The target was a DUF985 domain-containing protein.

Target sequence: MDRKDFLIKTLELRKHPEGGYYKETYRSDDILSTPPARFNNDQRNISTAIYYLLGRNEQSKFHRIKSDEIWHHYEGDPIILYIMDTEGLRITKLGRVGNGMVPQVVIKHGCWFAAETTGTAGYAFVGCTVAPGFDFADFEIGEEIKLLQENPEFAAIIKRFS

Starting minibinder sequence: MMSKAAKKIDKELQKLLKIVEKEFDGLKKFVEKSNLSKYDKKKYIMALNDAQDKIEHDIKKEIREVRKQ

Folding the sequences together gives this model.
Amino acid sequence: MDRKDFLIKTLELRKHPEGGYYKETYRSDDILSTPPARFNNDQRNISTAIYYLLGRNEQSKFHRIKSDEIWHHYEGDPIILYIMDTEGLRITKLGRVGNGMVPQVVIKHGCWFAAETTGTAGYAFVGCTVAPGFDFADFEIGEEIKLLQENPEFAAIIKRFS
Amino acid sequence: MMSKAAKKIDKELQKLLKIVEKEFDGLKKFVEKSNLSKYDKKKYIMALNDAQDKIEHDIKKEIREVRKQ
Repeated sequence: MDRKDFLIKTLELRKHPEGGYYKETYRSDDILSTPPARFNNDQRNISTAIYYLLGRNEQSKFHRIKSDEIWHHYEGDPIILYIMDTEGLRITKLGRVGNGMVPQVVIKHGCWFAAETTGTAGYAFVGCTVAPGFDFADFEIGEEIKLLQENPEFAAIIKRFS
Repeated sequence: MMSKAAKKIDKELQKLLKIVEKEFDGLKKFVEKSNLSKYDKKKYIMALNDAQDKIEHDIKKEIREVRKQ
């Protein structure tokens, strides 16, 4: 059994509808009863965390949420993160310290982001922490036409990850 | 040493895990082939994954307890 399949089976990961595999490992019992105004008075857990695994030919397509999200590299290939905000596109490589890589990346709330792997191991295994905690009500799909209208200068990246 | 009753319970819990997996696979396929919006399909797939995780966790915990008998 290769390492990717071993991790999926052993950690009981499920297919993620946006790509790759995941499992929620933590959801805070504590509730943020008055979250920032962008949450429209909806309550949120203080934080959540998942395992996330992305294979060589899999993508996390452009999406955004209303919370900050931190990616933590655990093992395998590096991940290339594409992060768009009002100031442009940032491309960052998440991986083992060295060779221009960092083991932790913060994606600020409201930023569109996408991900893919690079390298020869065939998988990347990471943790993702979200604060305030993940709720699908905050999840927004990056529709190609809307993203192109708002960010025409990044059309090639948008078309790859839409 | 497991009793005859404990061995039977272990076997039936293993069968239940396979049934749960099969039923959730069917539900997720139904959602994916439906005419729901892209957003709602993703929402329901993640909700089904969460429910499946909780159910399988409890069954596996009970299997471990039975095997201690």

All structures and binding effects here were predicted by a model, so experiments might show something different.

The first candidate, K42L, left the binder's predicted hold on the target tighter than that of the starting design. On the binder's second helix, K42 had formed a salt bridge with target E18 and a hydrogen bond to the backbone of P17, while resting against both residues, F136 and I141. Leucine gave up the polar bonds but kept these neighbours and added target F139, and binder M46 reached target H16. This largely nonpolar patch probably suited a hydrophobic side chain better than a charged one. The candidate became the template, the design on which further swaps were made.

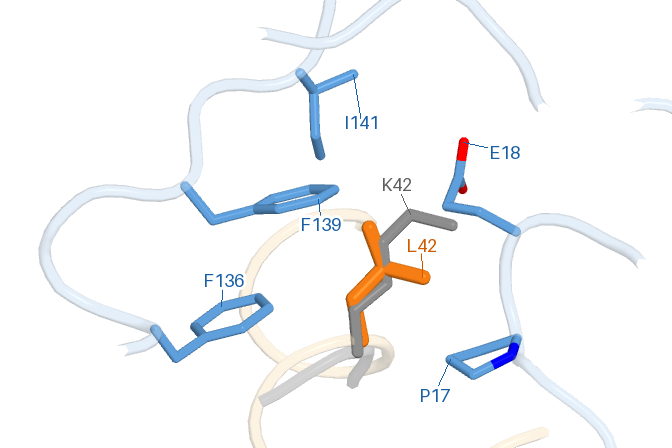
K42L with target P17, E18, F136, F139 and I141, showing the old side chain in gray, the new one in orange and target residues in blue. Dashes in these pictures mark polar contacts in a single prediction; a bond that most other predictions lack is treated as absent in the text.

L42R+N49D rendered the binder, by prediction, far less potent at binding than the template. Binder N49 had touched target R14 and hydrogen-bonded to Y22 and the backbone of K15, while L42 had occupied the nonpolar patch. The altered binder could not be placed reliably, so its contacts were unknown. Either new charge might have been responsible.

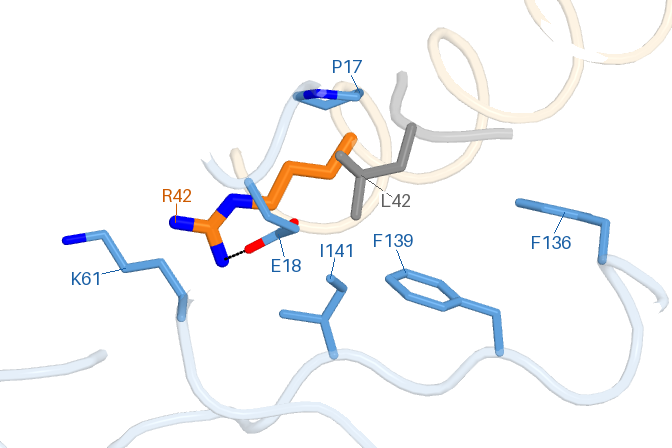
L42R with target P17, E18, K61, F136, F139 and I141.

For modelled binding to the target, K60Y was harmful. Binder K60, far along the second helix, had made a salt bridge with target E12, which tyrosine only grazed. Binder D53 also stopped packing against target R14. A neutral ring was presumably a poor substitute for a positive charge beside the glutamate.

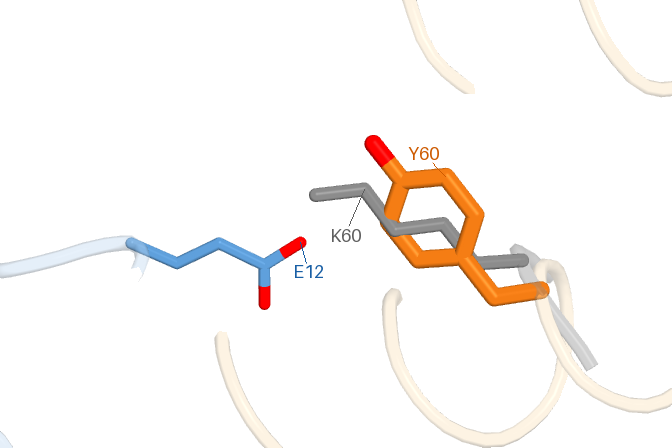
K60Y with target E12.

With the swap Q52V, the predicted complex stayed about as stable as before, and the template was kept. Valine lay against target R14 as glutamine had, and binder E21 gained a salt bridge to that arginine. The glutamine's amide therefore seemed dispensable.

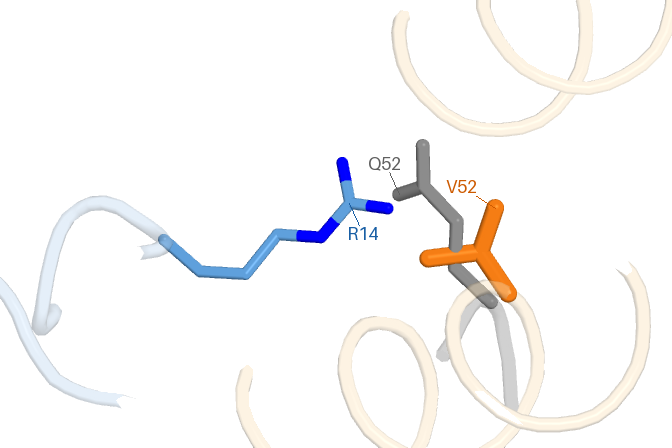
Q52V with target R14.

I45W+K60H left the computed hold looser than the template's. Tryptophan preserved the isoleucine's contact with target P17 and added a hydrogen bond to the backbone of K15. Histidine, usually uncharged, lost the bridge to target E12 and found no lasting partner. That loss echoed K60Y, although a cost from the bulky tryptophan could not be excluded.

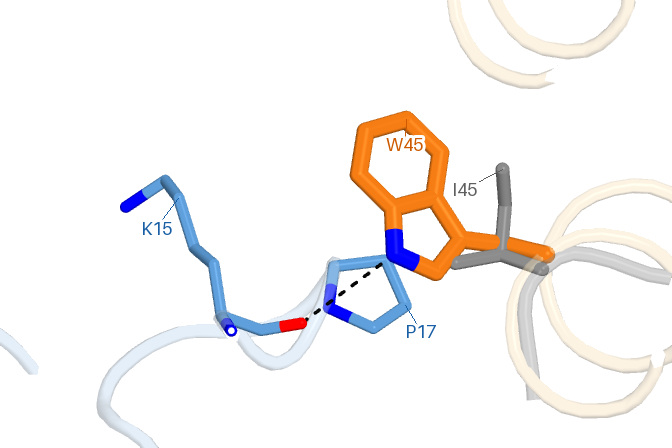
I45W with target K15 and P17.

D53M+E56F was expected to make the binder less potent than the template. Both acidic residues had formed salt bridges with target R14, and D53 another with target K23. Methionine still lay against these two basic residues, whereas phenylalanine scarcely reached R14. Nonpolar contact apparently could not replace charge pairing here, though the cost of each swap was unresolved.

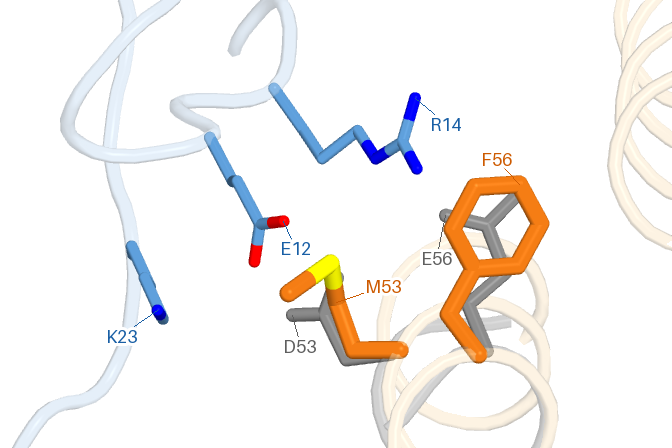
D53M+E56F with target E12, R14 and K23.

For predicted binding, Q52W was detrimental. Tryptophan leaned on target R14 just as glutamine had, but the surrounding charges shifted. Binder K38 gained a bridge to target E18, and K28, on the binder's first helix, moved away from the like-charged R14. Against these seemingly helpful changes, binder E56 came close to target E12, and repulsion between the two acids may have contributed to the setback.

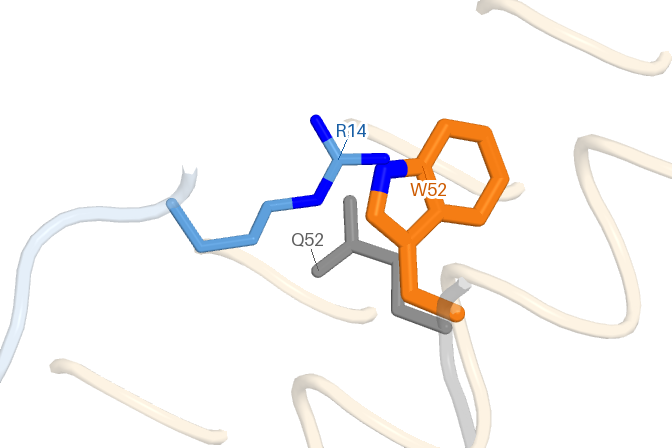
Q52W with target R14.

Owing to Y39V+I45L, the modelled complex weakened. Binder Y39 had rested on target F136 and I141 and hydrogen-bonded to the backbone of F136, whereas the short valine only brushed those residues. Leucine at binder position 45 kept the contact with target P17. Losing the tyrosine's reach was thus the likelier cause, although this candidate did not separate the swaps.

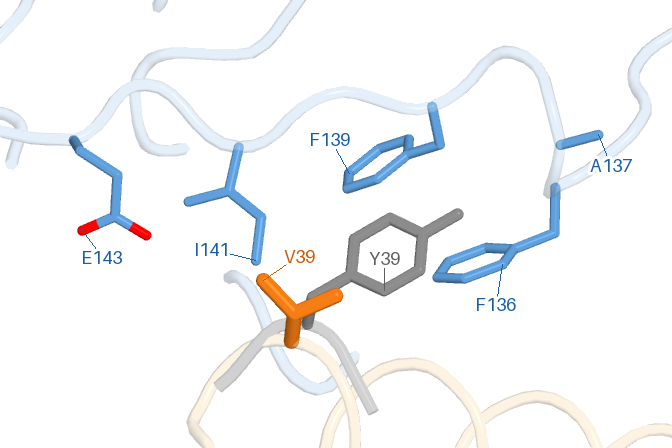
Y39V with target F136, A137, F139, I141 and E143.

K43Y+Q52F loosened the binder's predicted hold relative to the template. Each ring retained its predecessor's partner, target F136 for position 43 and target R14 for position 52. As with Q52W, binder K28 drew away from R14 while binder E56 approached target E12. The repetition cast suspicion on the ring at 52 without clearing K43Y.

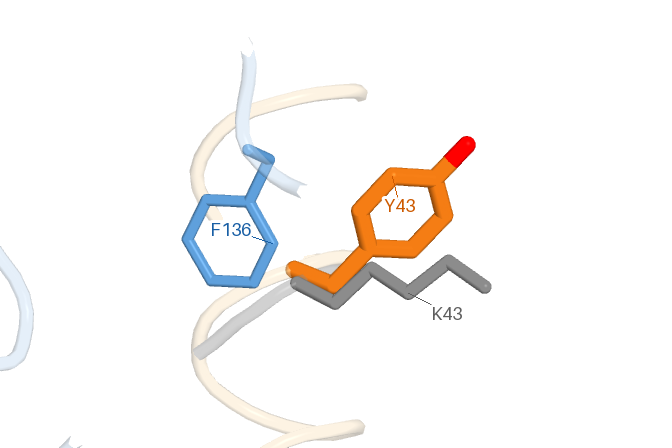
K43Y with target F136.

K38Y+N49Y rendered the binder much less potent in the model. In the template, K38 had lain against target I141, and N49 had hydrogen-bonded to target K15 and Y22. No trustworthy bound arrangement emerged for this candidate, so new contacts could not explain the drop. As with L42R+N49D, however, a large loss accompanied replacement of the asparagine.

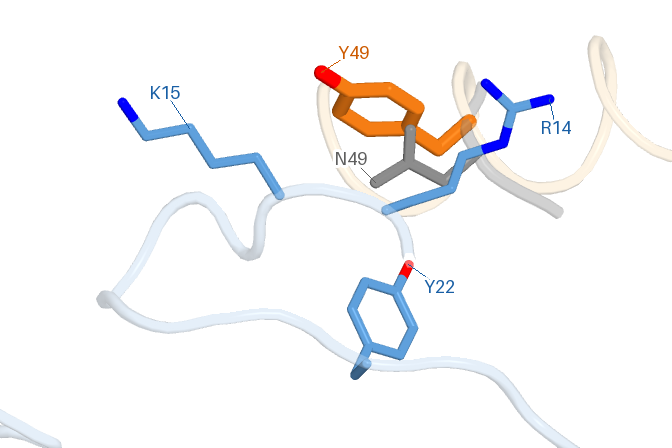
N49Y with target R14, K15 and Y22.

For computed binding, K38R+K60L was essentially inconsequential, and the template stayed unchanged. Arginine kept the contact with target I141 and added salt bridges to E18 and E143, while leucine surrendered the bridge to target E12 and hardly met it. Binder Y39 also lost its hydrogen bond to target F136, and binder D53 its packing against target R14. Gains at one end of the helix may have offset losses elsewhere.

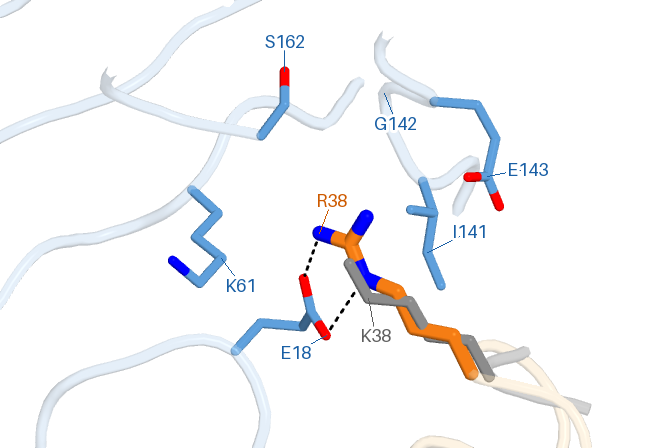
K38R with target E18, K61, I141, G142, E143 and S162.

Owing to Y39V+Q52V, the predicted complex became weaker. Binder V39 touched target I141 but lost both the packing and the hydrogen bond to F136, and V52 only skimmed target R14. Binder E21 gained a bridge to R14, while binder N49 lost its bond to the backbone of target K15. Since Q52V alone had made little difference, the comparison pointed to removal of the tyrosine.

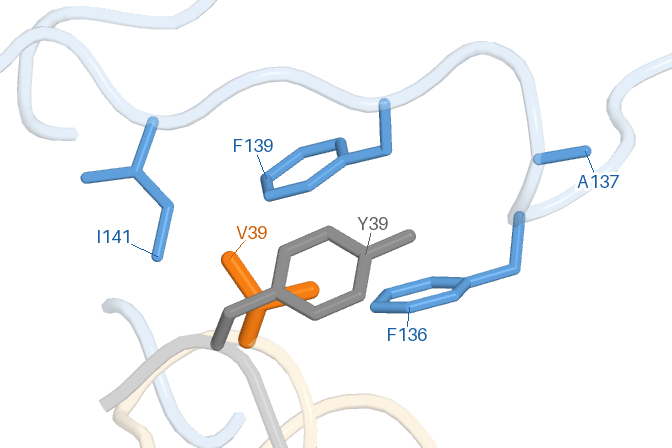
Y39V with target F136, A137, F139 and I141.

M46H+D53W left the modelled grip looser than the template's. Binder M46 had nestled among target H16, P17, Y22 and F136. Histidine kept the latter two and met target F134, but lost H16 and P17. Tryptophan spread over target R14, Y22 and K23 and hydrogen-bonded to the backbone of E12, and binder Q52 gained a hydrogen bond to R14. These additions apparently did not repay the loss of the aspartate's salt bridges, the methionine's flexible nonpolar fit, or both.

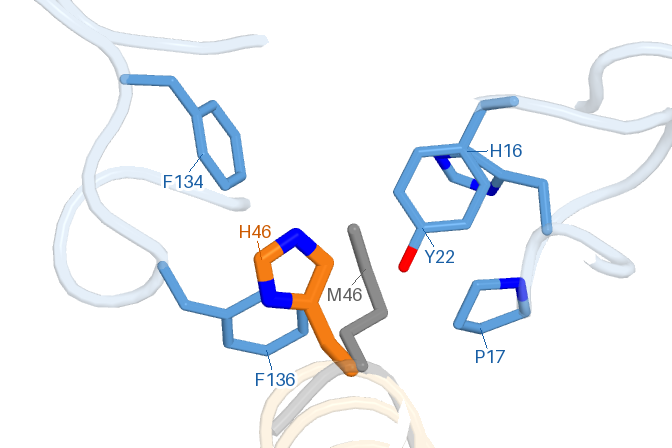
M46H with target H16, P17, Y22, F134 and F136.

Q52Y was predicted to lower binding potency relative to the template. Tyrosine maintained the contact with target R14, but binder E56 again neared target E12 as binder K28 left the vicinity of R14. All three aromatic residues tried at 52 had accompanied this shift, unlike the small valine, which suggested that bulk there disturbed the nearby charges.

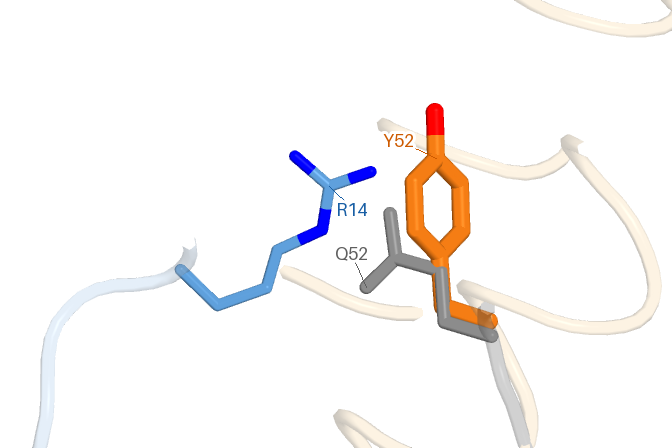
Q52Y with target R14.

For predicted binding to the target, K38R+E56D was beneficial, and this candidate became the template. Arginine again bridged to target E18 and E143 while staying against I141, and the shorter aspartate preserved the salt bridge to target R14. Binder Y39 lost its hydrogen bond and binder D53 its packing on R14, as in K38R+K60L, but this time binder K60 remained paired with target E12. Adding bridges while keeping the existing ones plausibly explained the gain, although neither swap was tested alone.

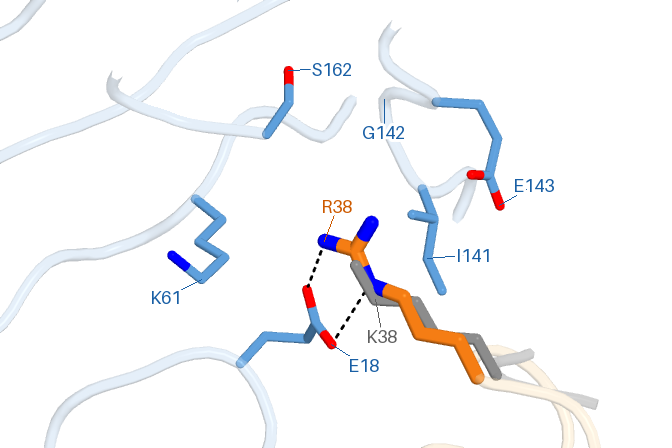
K38R with target E18, K61, I141, G142, E143 and S162.

Owing to I45L+N49W, the computed complex weakened greatly compared with the new template. Leucine still met target P17. Tryptophan touched target R14 but made neither of the asparagine's hydrogen bonds to K15 and Y22. Binder M46 also parted from target F134 and binder Q52 from R14, although binder D53 regained its packing there. The large ring probably fitted badly where a small amide had sat, but I45L could have shared the blame.

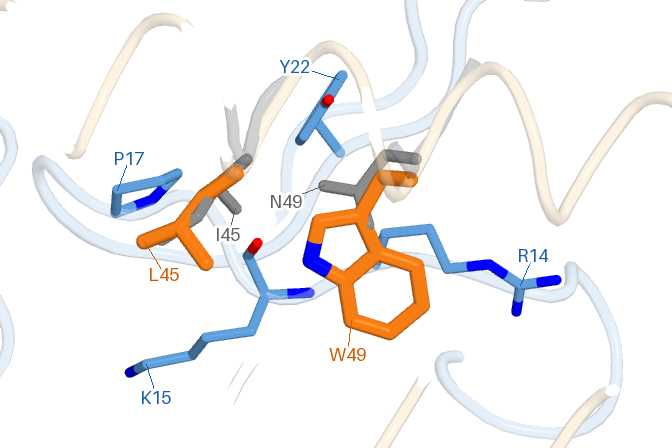
I45L+N49W with target R14, K15, P17 and Y22.

The best design overall carried K38R+K42L+E56D. It was predicted to bind far better than the starting design, with a confidently modelled interface.

Final sequence: MMSKAAKKIDKELQKLLKIVEKEFDGLKKFVEKSNLSRYDKLKYIMALNDAQDKIDHDIKKEIREVRKQ

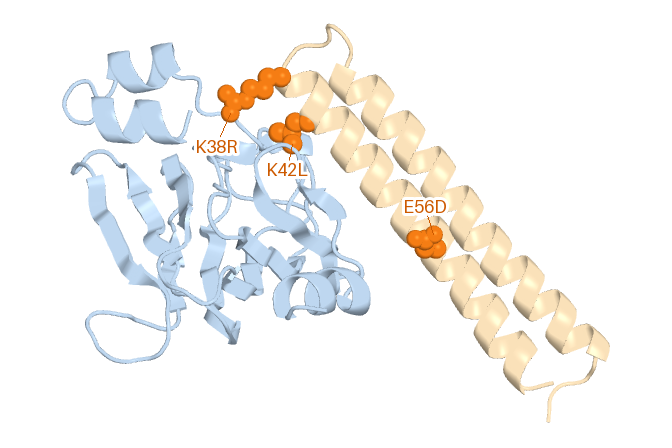
The whole final complex, with the target in pale blue, the binder in pale orange and side chains that differed from the start as orange spheres.

Taken together, the predictions favored a binder whose second helix matched two kinds of surface. Toward the target's nonpolar patch around P17, F136 and I141, they favored leucine at binder position 42, the only swap that helped on its own, alongside the retained Y39, I45 and M46. The ring of Y39 seemed to matter more than its hydrogen bond, which the best design lacked. Toward the target's charges, they favored opposite charges on the binder: arginine at 38 facing E18 and E143, aspartate at 53 facing R14 and K23, aspartate at 56 facing R14, and lysine at 60 facing E12.

Midway along this face, the predictions favored the small, neutral amide of binder N49, bonded to target K15 and Y22. Every candidate that replaced it fared far worse, though each carried a second swap. They also argued against aromatic residues at binder position 52, valine at 39, and trading the salt bridges at 53, 56 and 60 for uncharged bulk.